# Nanobody recognition of a deazaflavin-dependent oxidoreductase

The target is a nitroreductase family deazaflavin-dependent oxidoreductase from the Terrabacteria group.

Target sequence: MPDISDAARRALSSDKTIDITTTGKQTGQPRKTEIWFMYIEGRVFITGTPGQRDWYANLVSNPDFTFHLKESAKIDLTARATPVTEPEERRRVMSAPETEWYRGQATMDQLITGSPMIEVHFD

Starting nanobody, numbered sequentially and not by an antibody scheme: EVQLVESGGGVVQPGGSLRLSCAASGFTISDAIMYWYRQAAGIERELIASIYPSGSKYYVDSVKGRFTISRDNSENTMYLQMNSLRAEDTGLYYCASLRLDDDDPDWPKLYWGQGTLVTVSS

Backbone model:
Amino acid sequence: MPDISDAARRALSSDKTIDITTTGKQTGQPRKTEIWFMYIEGRVFITGTPGQRDWYANLVSNPDFTFHLKESAKIDLTARATPVTEPEERRRVMSAPETEWYRGQATMDQLITGSPMIEVHFD
Amino acid sequence: EVQLVESGGGVVQPGGSLRLSCAASGFTISDAIMYWYRQAAGIERELIASIYPSGSKYYVDSVKGRFTISRDNSENTMYLQMNSLRAEDTGLYYCASLRLDDDDPDWPKLYWGQGTLVTVSS
């Protein structure tokens, strides 16, 4: 992570709920969505249960977005999304303690083959 | 049927330039994330550049400022302009694509070309 403030680093390690502002795939307009993120060994991920999601389609179309910390700190971070496509990496993410809730919603095979998943990179 | 065909590889001296092409068929490249990967002998394939439907571009630090990704939507072709080539740029260069809603049962899935060889040597 480049020059992120100490408050932002602490929030990434402790918070769960954020907003993201993406560019609407069809409209080109800002779309703000409340969502969870996972902080796993210093890396930041956003995922879901299997199925299509507007936030994912928006990020596949335009990877640049704003990551809004709002729980322990109120900080906007410029972010870029990278789709996680390799099955082994998807399994590593969905096997982590931080993603336990998802394993209660679907099988590991369903999560690996059907869940939207991106890694978040900060500028 | 989705197909990606790379071309433009060859042998070049250090400091030289090459332009790689990736001709796509079976889909519209402006609707997909298009990638360039490279693989040196004995090393895992690495992502070096990408271009998104929006036109946003990404480069790995080792090629930033030297390589330029672009696309020509009328020819359904992606390009990689490689300048100031170095010996460490030697490898097999692949194009790849990520498409949504492609009726593939294993989503998300990358489609790959066969690769084109770039050799930078004196």
């Amino acid at each position: 992570m480049p020059d992120i403030s100490d408050a932002a680093r602490r929030a990434l390690s402790s918070d769960k709920t954020i907003d993201i502002t993406t560019t609407g795939k069809q409209t080109g307009q800002p779309r703000k969505t409340e969502i969870w993120f996972m902080y796993i060994e210093g890396r930041v991920f956003i995922t879901g249960t299997p199925g299509q999601r507007d936030w994912y389609a928006n990020l596949v179309s335009n990877p640049d977005f704003t990551f809004h910390l709002k729980e322990s700190a109120k900080i906007d971070l410029t972010a870029r999304a990278t789709p996680v496509t390799e099955p082994e990496e998807r399994r590593r993410v969905m096997s982590a303690p931080e993603t336990e809730w998802y394993r209660g919603q679907a099988t590991m095979d369903q999560l690996i083959t059907g869940s939207p998943m991106i890694e978040v990179h900060f500028d | 049927e989705v197909q990606l065909v790379e071309s433009g590889g060859g042998v070049v001296q250090p400091g030289g330039s090459l332009r790689l092409s990736c001709a796509a068929s079976g889909f519209t490249i402006s609707d997909a994330i298009m990638y360039w990967y490279r693989q040196a002998a004995g090393i895992e394939r690495e992502l070096i550049a990408s271009i998104y439907p929006s036109g946003s571009k990404y480069y790995v630090d080792s090629v930033k400022g030297r390589f330029t990704i672009s696309r020509d939507n009328s020819e359904n072709t992606m390009y990689l302009q490689m300048n100031s080539l170095r010996a460490e740029d030697t490898g097999l260069y692949y194009c790849a694509s990520l498409r949504l809603d492609d009726d593939d049962p294993d989503w998300p899935k990358l489609y790959w070309g066969q690769g084109t060889l770039v050799t930078v040597s004196s």

All structures and changes in binding described here are computed predictions, not laboratory measurements.

## 1. Leu110Tyr

Leu110, in the binder's CDR3, only grazes target Thr85. Replacing it with tyrosine is expected to reduce affinity sharply, so the starting design remains the running best. The mutant cannot be placed reliably on the target, and so slight an original contact does not explain the loss.

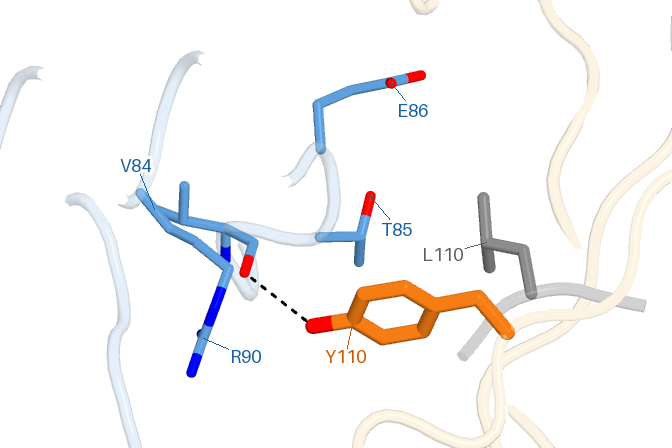
Leu110Tyr, with the old side chain in gray, the new one in orange, and target Val84, Thr85, Glu86 and Arg90 in blue. In every panel, a dashed line is a polar contact in that particular model; only those that persist from model to model count as bonds in the text.

## 2. Trp107Thr

Trp107 of CDR3 rests against target Gln52 and Tyr56. With threonine here, computed binding falls far below that of the running best. No dependable binding mode emerges, probably because a small polar side chain cannot cover the surface that the indole ring does.

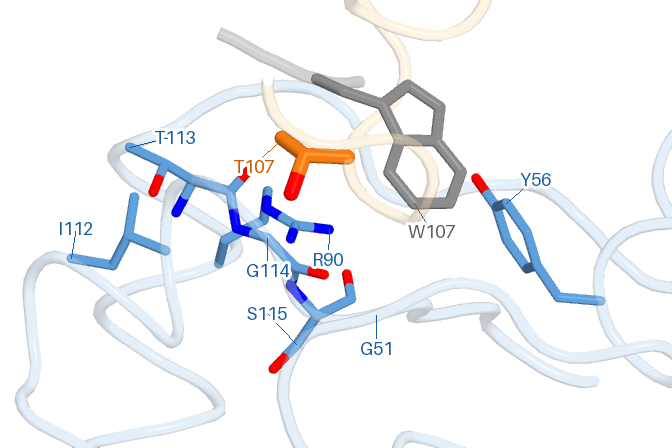
Trp107Thr laid onto the earlier pose, near target Gly51, Tyr56, Arg90 and Thr113.

## 3. Ile33Val/Leu100Tyr/Leu110Tyr

Ile33 in CDR1 contacts target Val60 and Pro83. In CDR3, Leu100 sits on the target helix at Tyr56, Ala57 and Val60, while Leu110 brushes target Thr85. The triple mutant is predicted to bind much more weakly than the running best, and its placement is uncertain. Since Leu110Tyr alone is already costly in this background, the other two substitutions cannot be judged separately.

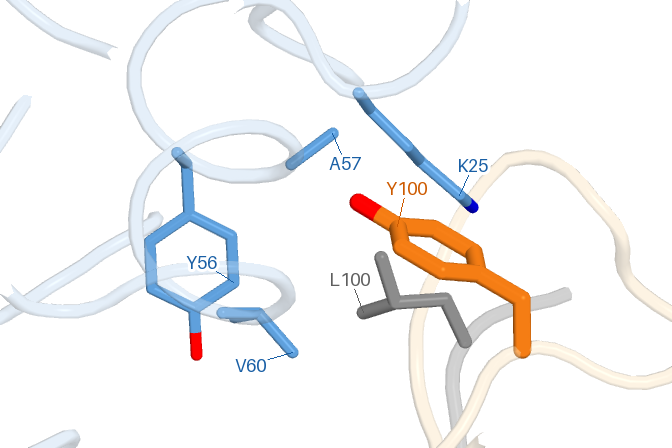
Leu100Tyr with target Lys25, Tyr56, Ala57 and Val60.

## 4. Leu100Lys

Lysine replaces the CDR3 leucine that covers target Tyr56, Ala57 and Val60. This mutant scores far below the running best and yields no trustworthy complex. A likely reason is the cost of stripping water from a charged amine to seat it on a largely nonpolar patch.

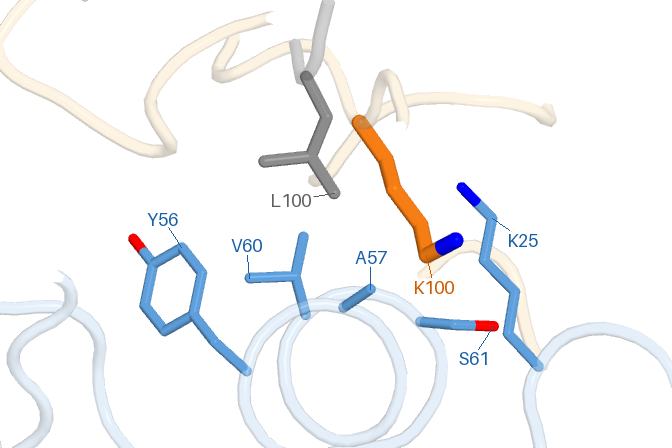
Leu100Lys laid onto the earlier pose, beside target Lys25, Tyr56, Ala57, Val60 and Ser61.

## 5. Tyr52Leu/Tyr58Trp/Asp101Phe

In CDR2, Tyr52 lies against target Pro63 and hydrogen-bonds to the backbone of target Ala81, while Tyr58 leans on target Arg80. Asp101 of CDR3 just reaches target Gln52. Changing all three sends computed binding steeply down, and the starting design is retained. The new contacts are too uncertain to describe. Leucine lacks the ring and hydroxyl of Tyr52, which may matter, although either companion substitution could also be responsible.

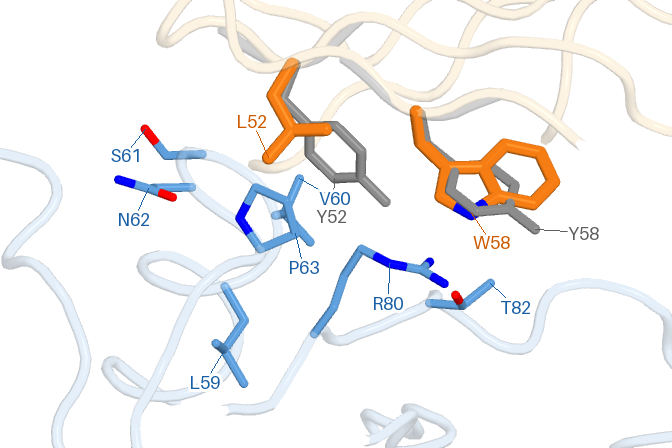
Tyr52Leu and Tyr58Trp laid onto the earlier pose, with target Leu59 through Pro63, Arg80 and Thr82.

## 6. Ile33Leu/Pro53Ile/Pro105Glu

Each CDR receives one substitution. Binder Ile33 touches target Val60 and Pro83, binder Pro53 meets target Ser61, and binder Pro105 has no lasting partner. A large loss of affinity is predicted relative to the running best, with no credible binding orientation. Removing two prolines may loosen the loops, and leucine branches differently from isoleucine, but these effects cannot be separated.

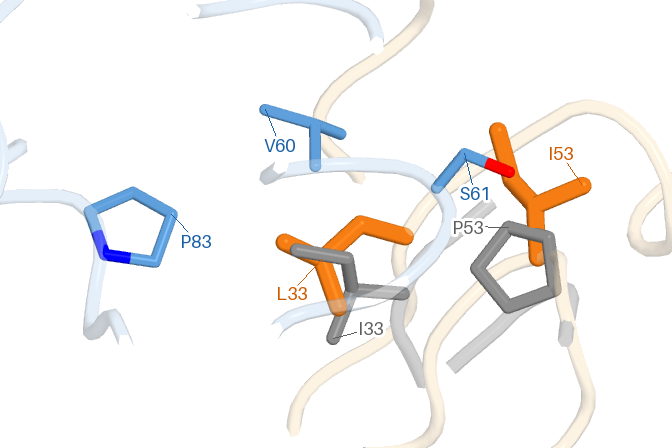
Ile33Leu and Pro53Ile with target Val60, Ser61 and Pro83.

## 7. Pro108Ile

Pro108 of CDR3 sits against Arg90, in a target helix. The isoleucine mutant is predicted to bind more tightly and becomes the running best. Ile108 keeps that contact and also reaches target Thr113, suggesting that the larger aliphatic side chain fills the space more fully. Release of proline's backbone constraint may help too.

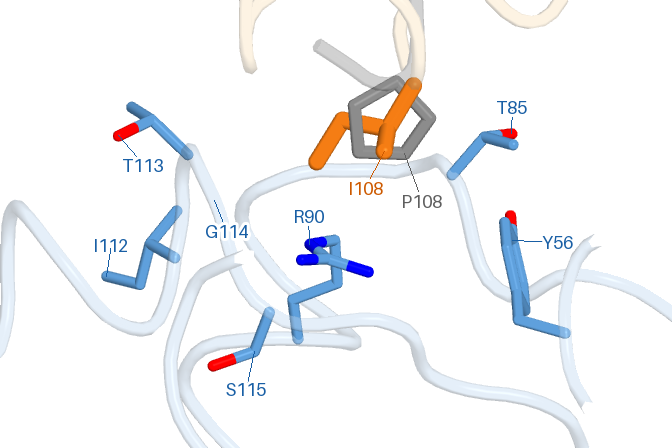
Pro108Ile among target Tyr56, Thr85, Arg90 and Ile112 through Ser115.

## 8. Ser54Asn/Tyr58Arg/Arg99Tyr

Ser54 of CDR2 hydrogen-bonds to the backbone of target Ser61 through both its backbone and its side chain, and touches target Asn62. Binder Tyr58 rests on target Arg80, and Arg99 in CDR3 makes no persistent contact. Together the substitutions are expected to enhance affinity, and all three join Pro108Ile in the running best.

Asn54 retains the bond between backbones and adds a hydrogen bond to target Asn62, while binder Pro53 gains contact with target Val60. Against this, Arg58 brings a like charge near target Arg80, and binder Ser56 loses its contact with target Pro63 and its hydrogen bond to target Asp64. The new amide is a plausible source of the gain, but no mutant isolates it.

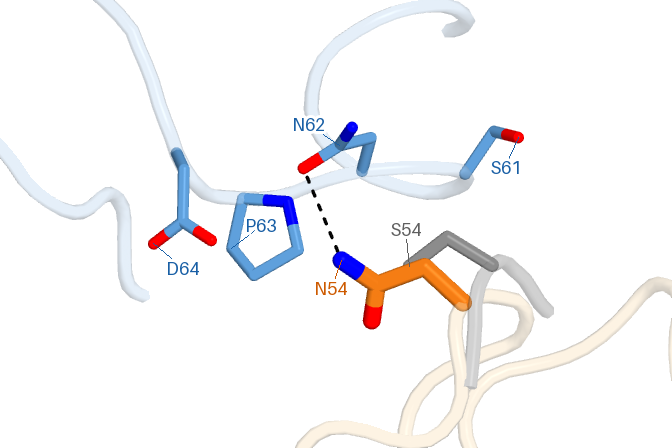
Ser54Asn with target Ser61, Asn62, Pro63 and Asp64.

## 9. Asp104His

Asp104 of CDR3 makes only glancing contact with target Gln52. Computed binding goes down with histidine, so aspartate stays. His104 finds no stable partner, although binder Trp107 gains contact with target Pro116. The contacts do not account for the decline.

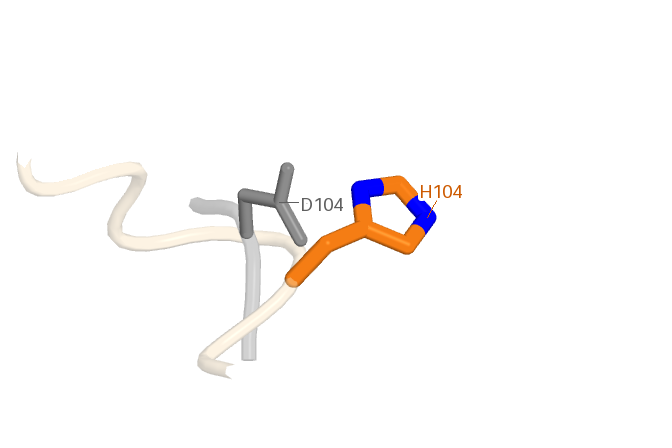
Asp104His, with no target residue close enough to be drawn.

## 10. Ile33Val/Ser56Tyr/Trp107Met

Binder Ile33 spans target Val60 and Pro83, Ser56 of CDR2 skims target Asp64, and binder Trp107 covers target Gly51, Gln52 and Tyr56. The combination scores far below the running best.

Val33 no longer reaches target Pro83. The binder's new Tyr56 contacts target Pro63 and hydrogen-bonds to target Arg80. Met107 keeps the tryptophan's partners and adds target Gly114, Ser115 and a backbone hydrogen bond with Thr113. These additions may fail to replace the fit of isoleucine or the rigid indole, but the loss cannot be assigned to one substitution.

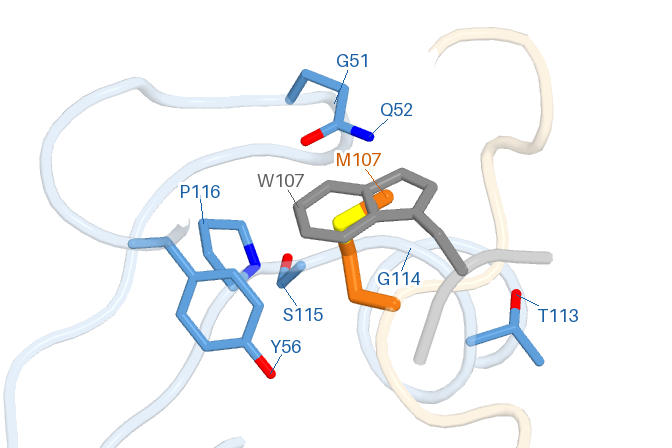
Trp107Met, with the old binder laid onto the new pose, near target Gly51, Gln52, Tyr56 and Thr113 through Pro116.

## 11. Ser56Arg

Binder Ser56 lies at the edge of contact with Asp64, on a target strand. Arginine here is expected to reduce affinity and is not carried forward. It does form a salt bridge with Asp64, but the pairing may not repay the cost of desolvating the charges and ordering a long side chain.

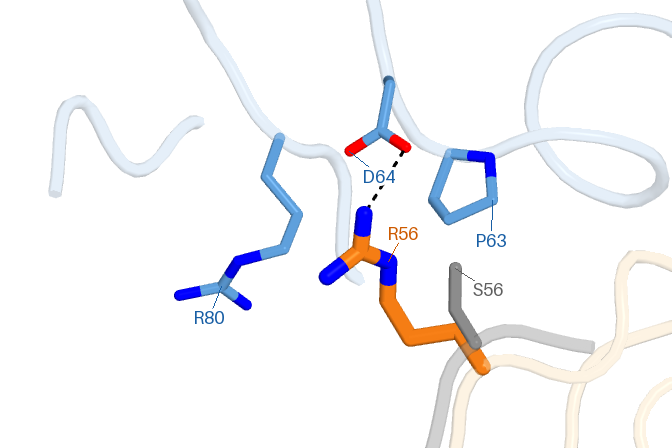
Ser56Arg with target Pro63, Asp64 and Arg80.

## 12. Arg58Asp

This substitution reverses the charge of binder Arg58, which lies close to target Arg80. The mutant is predicted to bind more weakly than the running best. Yet Asp58 forms a salt bridge with Arg80, and binder Ser56 gains a hydrogen bond to the same residue. These contacts leave the outcome unexplained, though a longer side chain may simply fit better here.

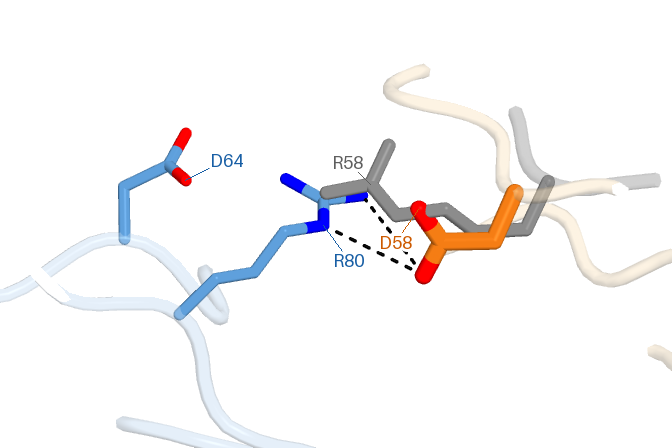
Arg58Asp with target Asp64 and Arg80.

## 13. Leu110Tyr

In the running best, binder Leu110 rests against Thr85 in a target loop. With tyrosine in its place, computed binding goes up, and the substitution is kept. Tyr110 holds the same contact, while binder Arg58, Leu98 and Trp107 gain packing against target Arg80, Val60 and Arg53, respectively.

The same substitution is strongly unfavorable in mutant 1, so its effect depends on the background. The substitutions adopted since then may position the loops so that the ring is accommodated and the wider interface settles closer.

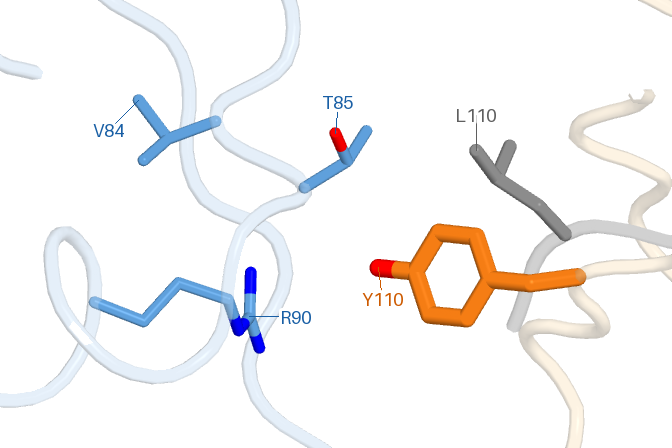
Leu110Tyr with target Val84, Thr85 and Arg90.

## 14. Leu98Gly

Leu98 of CDR3 bridges target Val60 and Pro83. Glycine is expected to reduce affinity greatly, leaving the running best unchanged. The mutant has no well-defined position on the target. Removing the side chain probably opens a gap in the nonpolar contact and makes the loop more flexible.

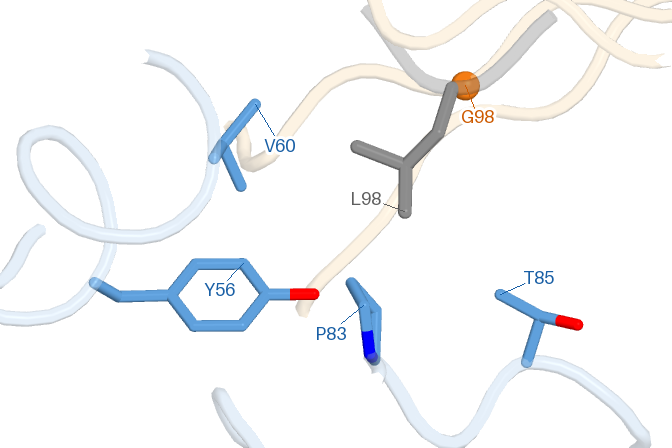
Leu98Gly laid onto the earlier pose, with target Tyr56, Val60, Pro83 and Thr85.

## 15. Asp31Glu/Asn54Ser/Tyr110Asp

Asp31 of CDR1 has no regular partner, binder Asn54 hydrogen-bonds to target Ser61 and Asn62, and binder Tyr110 lies on target Thr85. This mutant scores far below the running best.

Glu31 remains unengaged, Ser54 trades the bond to Asn62 for another to the Ser61 backbone, and Asp110 scarcely reaches Thr85. Binder Leu98 shifts from target Val60 to Thr85, and binder Trp107 loses target Arg53. The changes at positions 54 and 110 are the likelier causes, though their shares are unknown.

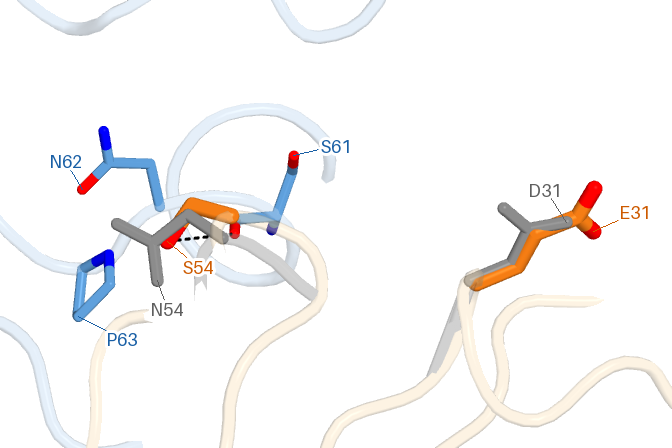
Asn54Ser and Asp31Glu with target Ser61, Asn62 and Pro63.

## What the predictions favor

The best design overall is mutant 13, which carries Ser54Asn/Tyr58Arg/Arg99Tyr/Pro108Ile/Leu110Tyr. It has a confidently modelled interface and is predicted to bind far more tightly than the start.

Its sequence: EVQLVESGGGVVQPGGSLRLSCAASGFTISDAIMYWYRQAAGIERELIASIYPNGSKRYVDSVKGRFTISRDNSENTMYLQMNSLRAEDTGLYYCASLYLDDDDPDWIKYYWGQGTLVTVSS

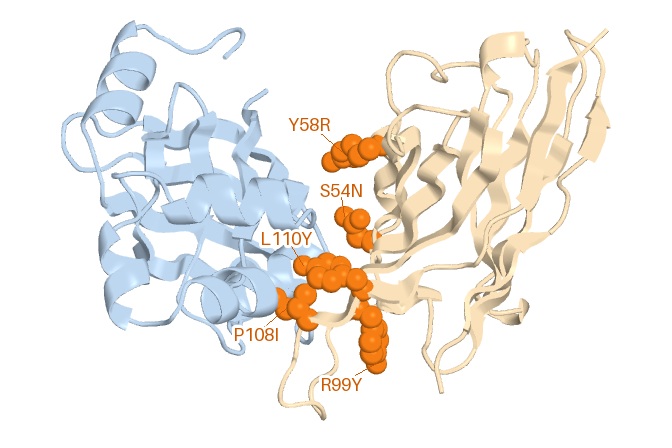
The whole final complex, with the target in pale blue, the binder in pale orange and the side chains that differ from the start as orange spheres.

The predictions favor an aliphatic center, with binder Ile33 and Leu98 on target Val60 and Pro83, and binder Leu100 on target Tyr56, Ala57 and Val60. Beside it they favor the broad ring of Trp107 over target Gly51 through Arg53 and Tyr56, and isoleucine at 108, which in the final complex also rests on target Tyr56. Tyrosine at 110 suits target Thr85 in the improved background, but not in the starting one.

In CDR2, the favored design combines packing with neutral hydrogen bonds. Tyr52 engages target Pro63, Pro83 and the Ala81 backbone, Pro53 meets target Val60 and Ser61, and Asn54 bonds to target Ser61 and Asn62. Asn54, Arg58 and CDR3's Tyr99 are supported as a set.

The predictions argue against shrinking binder residues 98 or 107, putting lysine at 100, or exchanging Asp104 for histidine. They also caution against choosing residues by charge pairing alone, since the salt bridges from positions 56 and 58 both accompany weaker computed binding.